# A nanobody against a Thermodesulfobacteriota cytotoxin

The surface that the nanobody covered on this cytotoxin combined helices with a strand near the N-terminus, offering aromatic and aliphatic side chains among charged and polar ones.

Target sequence: MKHRFTRRFEKAYARLPEDVKGLFDKKLNQFLQNPWYPSFRTKRIRSTGNVWEARLTKKYRFTFEINQDVIIFRNIGSHDIIDGEKD

Starting nanobody: QVQLQESGGGLVQAGGSLRLSCAASGNTFGINIMGWYRQAPGKERELVASIYRPGIKLYADSVKGRFTISRDNAKNTVYLQMNSLKPEDTAVYYCAAVEGSGDYSWGLYPSTIDYWGQGTQVTVSS

Residues were numbered sequentially along each chain, without an antibody numbering scheme. All structures and changes in binding were computed predictions, not laboratory measurements.

Initially, CDR2 supplied most of the contacts. Binder Y52 lay against target H3 and F5, binder I56 against target F5, F9, Y13 and F24, and binder L58 against target L28, N29 and L32. Each design was made from, and compared with, the parent sequence, meaning the best one so far.

## G55Y/G102V

G55Y/G102V was expected to hurt binding badly. In CDR2, G55 had grazed target Y13 and D25, while G102 in CDR3 had no regular partner. The mutant could not be placed reliably, perhaps because tyrosine needed too much room or a loop needed glycine's flexibility.

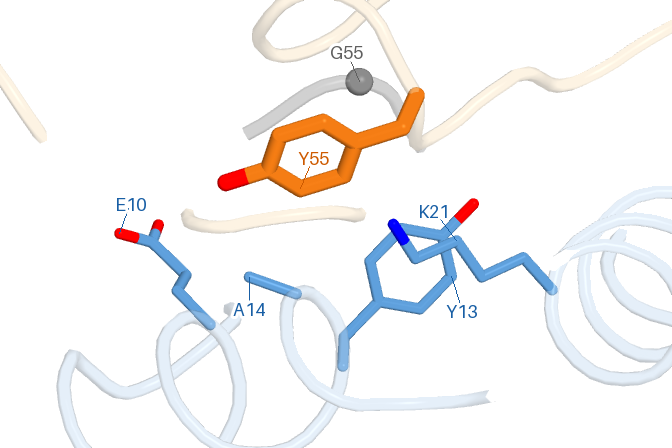
G55Y overlaid on the parent's pose, with the old residue gray, the new one orange and target E10, Y13, A14 and K21 blue. In every panel, a dashed line is a polar contact in that particular model; some don't hold up in repeat predictions, and the text doesn't count them.

## D103Y/G107K

The CDR3 mutations D103Y/G107K were expected to hurt greatly. Position 103 still skimmed target R4, but lysine lost the glycine's light contact with target H3. Binder L58 also parted from target L32, suggesting a disturbance beyond the mutated loop.

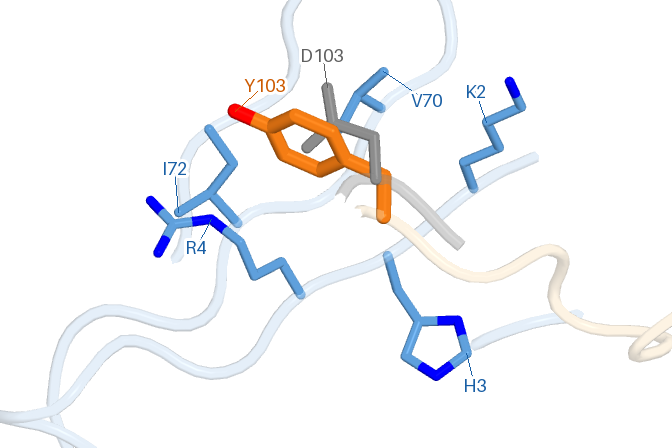
D103Y beside target K2, H3, R4, V70 and I72.

## P54V/Y59R

P54V/Y59R, in CDR2, was expected to help and became the parent sequence. Valine rested on target E10 as proline had, while position 59 lost its backbone hydrogen bond to target N29. Binder Y52 stopped packing against target H3, and framework K64 lost its bond to the target K26 backbone. These losses did not explain the improvement.

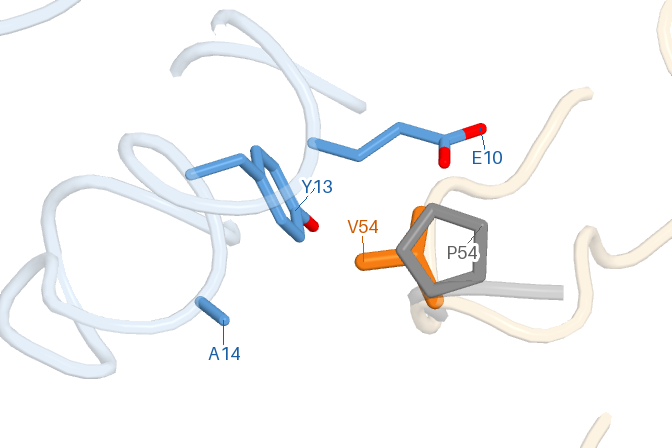
P54V near target E10, Y13 and A14.

## V54P/I113V

Restoring proline in V54P/I113V was expected to hurt. Position 54 stayed against target E10, and CDR3 position 113 had no consistent contact before or after. Binder Y52 regained its packing with target H3, and binder S111 bonded to target K2. Together with the previous design, this suggested that valine suited position 54 better, although neither design isolated it.

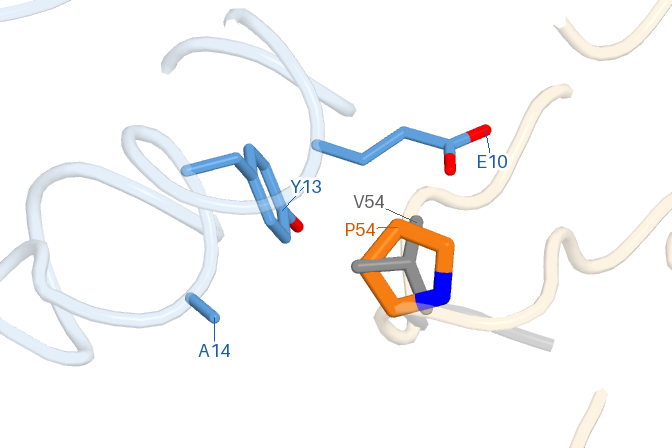
V54P near target E10, Y13 and A14.

## G55S/K57R

G55S/K57R was expected to hurt severely. Binder G55 had sat close to target Y13 and D25, with binder K57 lying against that aspartate; afterwards, no dependable binding arrangement emerged. Since arginine preserved the positive charge, side-chain shape or backbone geometry was a likelier cause.

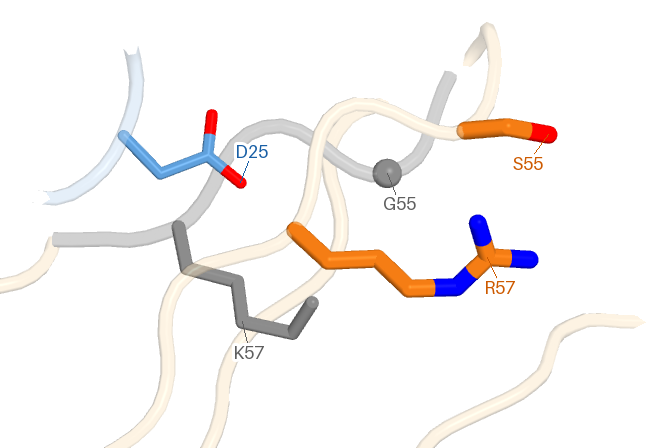
K57R and G55S with target D25.

## R59E/Y104M

Little change was expected from R59E/Y104M, and the parent sequence stayed. Position 59 lost its faint contact with target N29, while CDR3 position 104, previously unengaged, settled against target R4, T6 and I72. Hydrogen bonds also formed from binder K64 to the target K26 backbone and from binder S111 to target K2. Extra contacts thus did not guarantee a better prediction.

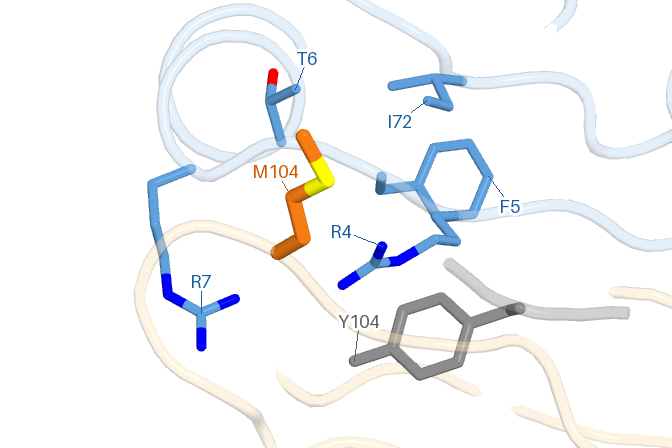
Y104M near target R4, T6 and I72, with the parent overlaid on the new pose.

## I56Q/K57E

The pair I56Q/K57E was expected to hurt sharply. Binder I56 had nestled among target F5, F9 and Y13, with K57 of the binder against target D25, but the mutant's placement was uncertain. Polar glutamine probably suited the aromatic patch poorly, and glutamate may have repelled the aspartate.

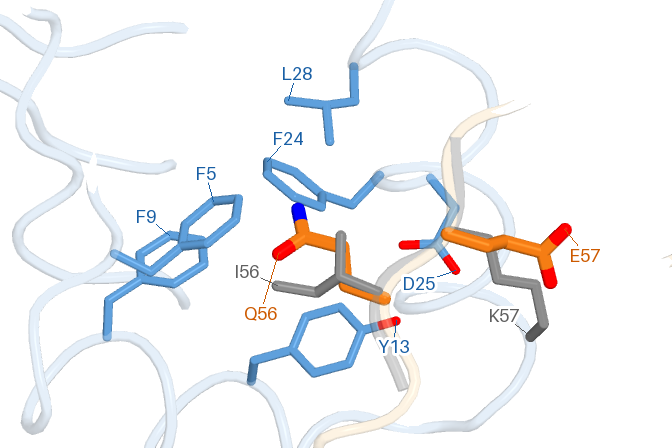
I56Q and K57E overlaid on the parent's pose, near target F5, F9, Y13 and D25.

## L58W/S105A

L58W/S105A was expected to hurt a great deal. Leucine had fitted against target L28, N29 and L32, whereas tryptophan only brushed N29, and binder K57 lost its packing with target D25. In CDR3, A105 turned a marginal contact with target H3 into backbone hydrogen bonding. Any benefit may have been outweighed by a ring too bulky for the helix face.

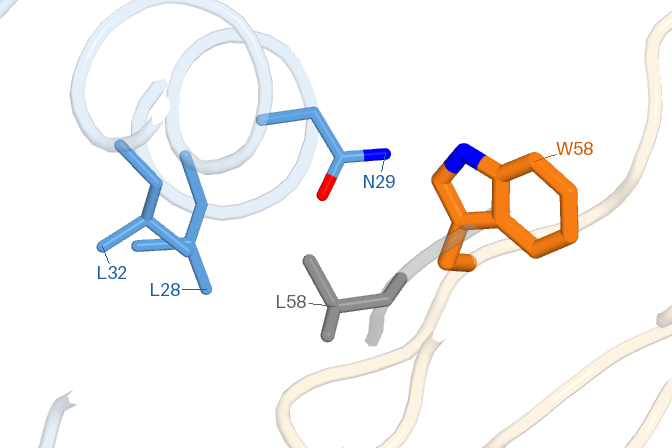
L58W beside target L28, N29 and L32.

## V54S/L58D

With V54S/L58D, binding was expected to suffer heavily. Valine had contacted target E10, and leucine target L28, N29 and L32, but no convincing complex was predicted for their replacements. Burying a charged aspartate against leucines would be costly, though serine may have contributed too.

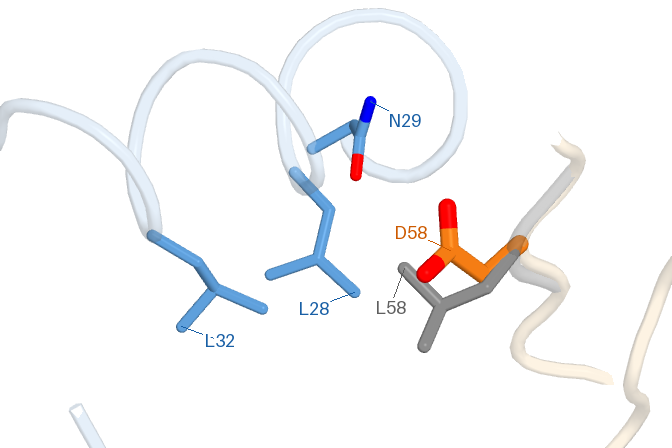
L58D overlaid on the parent's pose, beside target L28, N29 and L32.

## I56Y/K57N

I56Y/K57N was expected to hurt badly. Isoleucine's fit with target F5, F9 and Y13, and lysine's with target D25, gave way to an unreliable placement. The aromatic patch may have lacked room for another ring, and asparagine offered the aspartate no opposite charge.

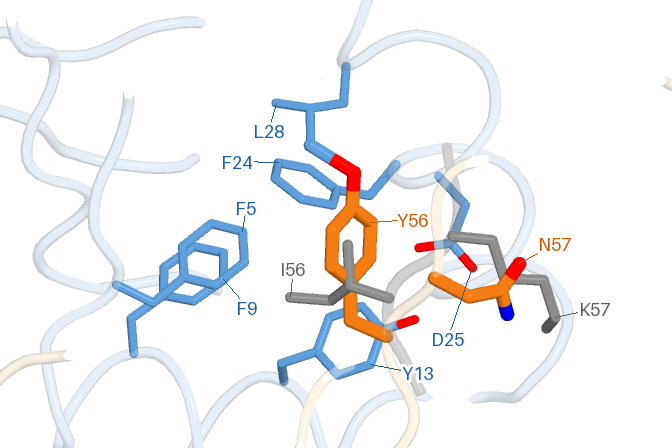
I56Y and K57N with target F5, F9, Y13 and D25.

## Y52W/V98A

Y52W/V98A was expected to help greatly, and both mutations entered the parent sequence. Tyrosine had hydrogen-bonded to target H3 and leaned on target F5; tryptophan lay against both. In CDR3, W106 gained packing with target H3, and S111 a hydrogen bond to target K2. Position 98, also in CDR3, made no lasting contact either way. The broader ring was a plausible cause, but alanine could have helped the loop settle.

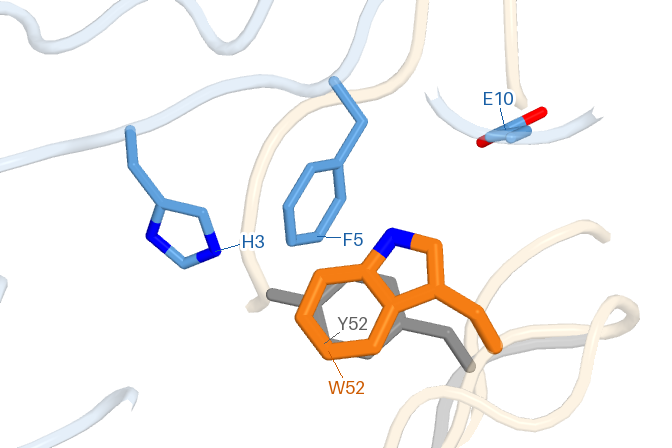
Y52W beside target H3, F5 and E10.

## Y104N/Y109H

Replacing CDR3 tyrosines with Y104N/Y109H was expected to hurt severely. In the new parent, Y104 lay along target R4 and made a backbone hydrogen bond to target R7; asparagine merely grazed target R4 and F5. Binder Y109 had covered target K2 and H3 and bonded to M1 and H3, none of which histidine maintained. Bonds from binder D103 to target R7 and from binder S105 to target F5 and E10 also vanished, suggesting that the loop had loosened.

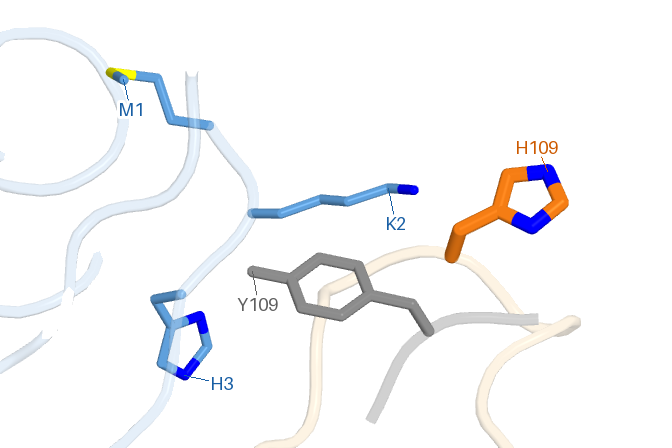
Y109H near target M1, K2 and H3.

## S101Y/Y104F

S101Y/Y104F was expected to hurt. Phenylalanine preserved the packing against target R4, but both CDR3 positions lost their backbone hydrogen bonds to target R7. A poorer hold on that arginine may have accounted for the decline.

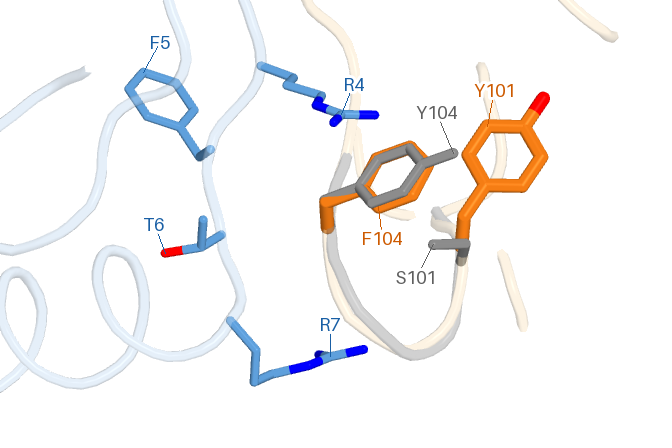
Y104F and S101Y with target R4, F5, T6 and R7.

## S101E/G102S

The neighboring mutations S101E/G102S were expected to hurt. Position 101 again lost its backbone bond to target R7, while position 102 remained at that residue's fringe. Despite its complementary charge, glutamate formed no stable salt bridge.

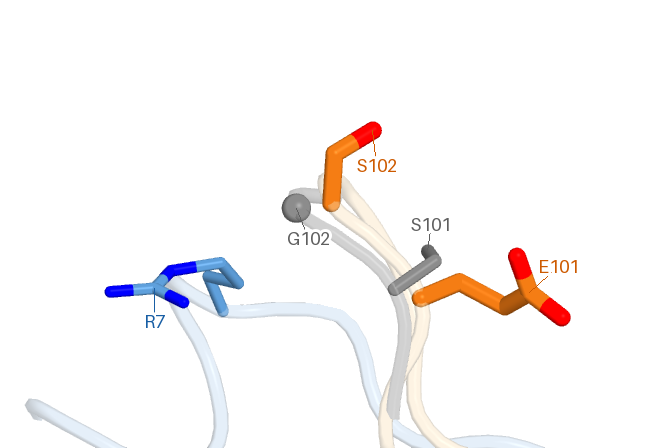
G102S and S101E near target R7.

## D103Y/Y104Q

D103Y/Y104Q was expected to hurt greatly. Position 103 kept its backbone bond to target R7. Glutamine stayed against target R4 and hydrogen-bonded to it, but lacked the tyrosine's bond to target R7, and binder W106 left target H3. Losing a negative charge near arginines, or the ring at position 104, could have been responsible.

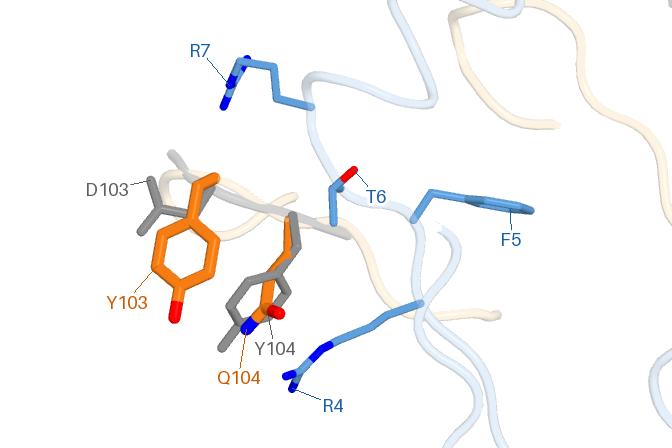
Y104Q and D103Y with target R4, F5, T6 and R7.

## W106M/S111A

Binding was expected to be badly hurt by W106M/S111A. Tryptophan had spanned target H3, R4 and V70, whereas methionine reached only R4. Alanine lacked serine's hydrogen bond to target K2, and binder Y109 lost its packing with target H3. Both smaller side chains probably held the strand less well.

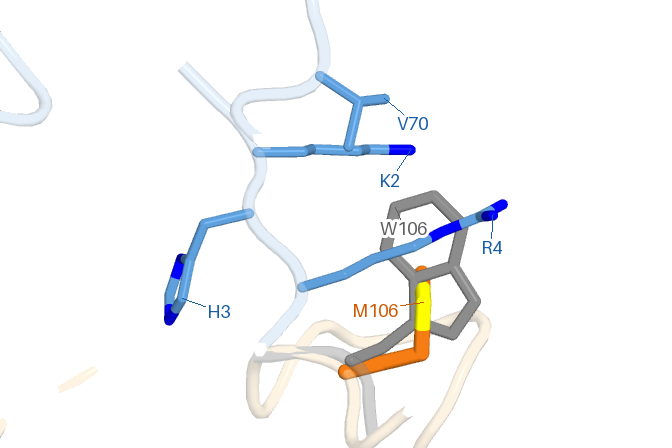
W106M beside target K2, H3, R4 and V70.

## I33V/G100D

I33V/G100D was expected to help and was kept. Position 33 in CDR1 had no persistent contact in either form, and D100 in CDR3 lost glycine's glancing contact with target R7. Binder Y104 gained packing with target T6, while binder W106 lost it with target H3. The contacts gave no clear explanation, though loop adjustment or longer-range attraction to the arginine was possible.

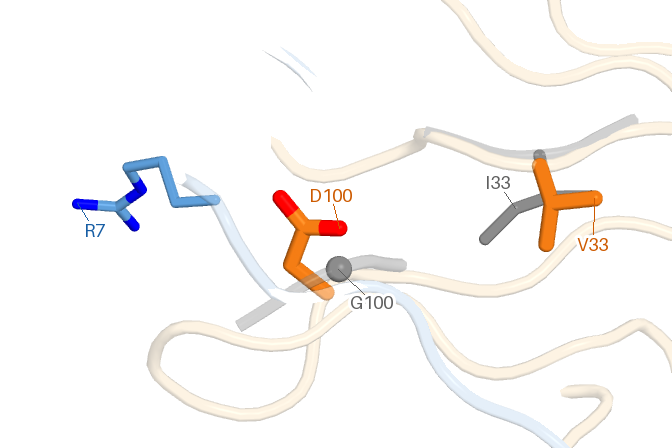
G100D and I33V with target R7.

## The final design

The best design carried I33V/Y52W/P54V/Y59R/V98A/G100D. It was predicted to bind far better than the starting nanobody, with a confidently modelled interface.

Final sequence: QVQLQESGGGLVQAGGSLRLSCAASGNTFGINVMGWYRQAPGKERELVASIWRVGIKLRADSVKGRFTISRDNAKNTVYLQMNSLKPEDTAVYYCAAAEDSGDYSWGLYPSTIDYWGQGTQVTVSS

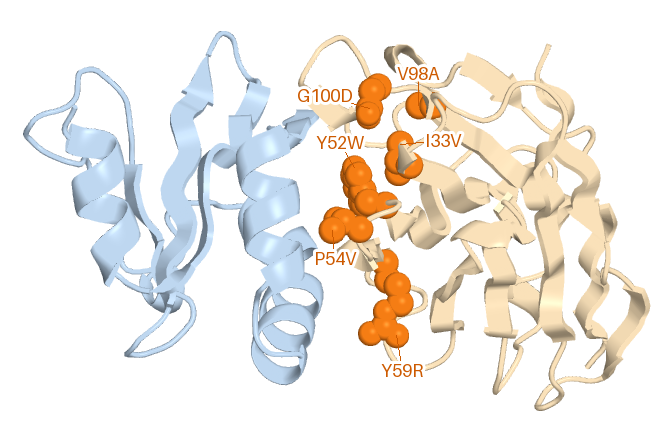
The final complex, with the target pale blue, the binder pale orange and side chains that differ from the start as orange spheres.

## What the predictions favored

In CDR2, the predictions favored hydrophobic side chains of fitting size: a broad W52 against target H3 and F5, a compact V54 against target E10, Y13 and A14, a branched I56 in the aromatic patch, and L58 against target L28 and L32. Around them, binder K57 formed a salt bridge with target D25, framework D61 bonded to target N29 and Q33, and CDR1 N32 to target E10.

In CDR3, they favored backbone pairing of D103, S105 and G107 with target R7, F5 and H3, respectively. The binder's aromatic Y104, W106 and Y109 covered the strand, its acidic D103 paired with target R7, and its S111 hydrogen-bonded to target K2.

Because mutations came in pairs, individual preferences remained inferences. The predictions argued against replacing binder G55, putting polar or bulky residues at binder positions 56 and 58, and stripping CDR3 of its aromatic rings or its backbone bonds to the target.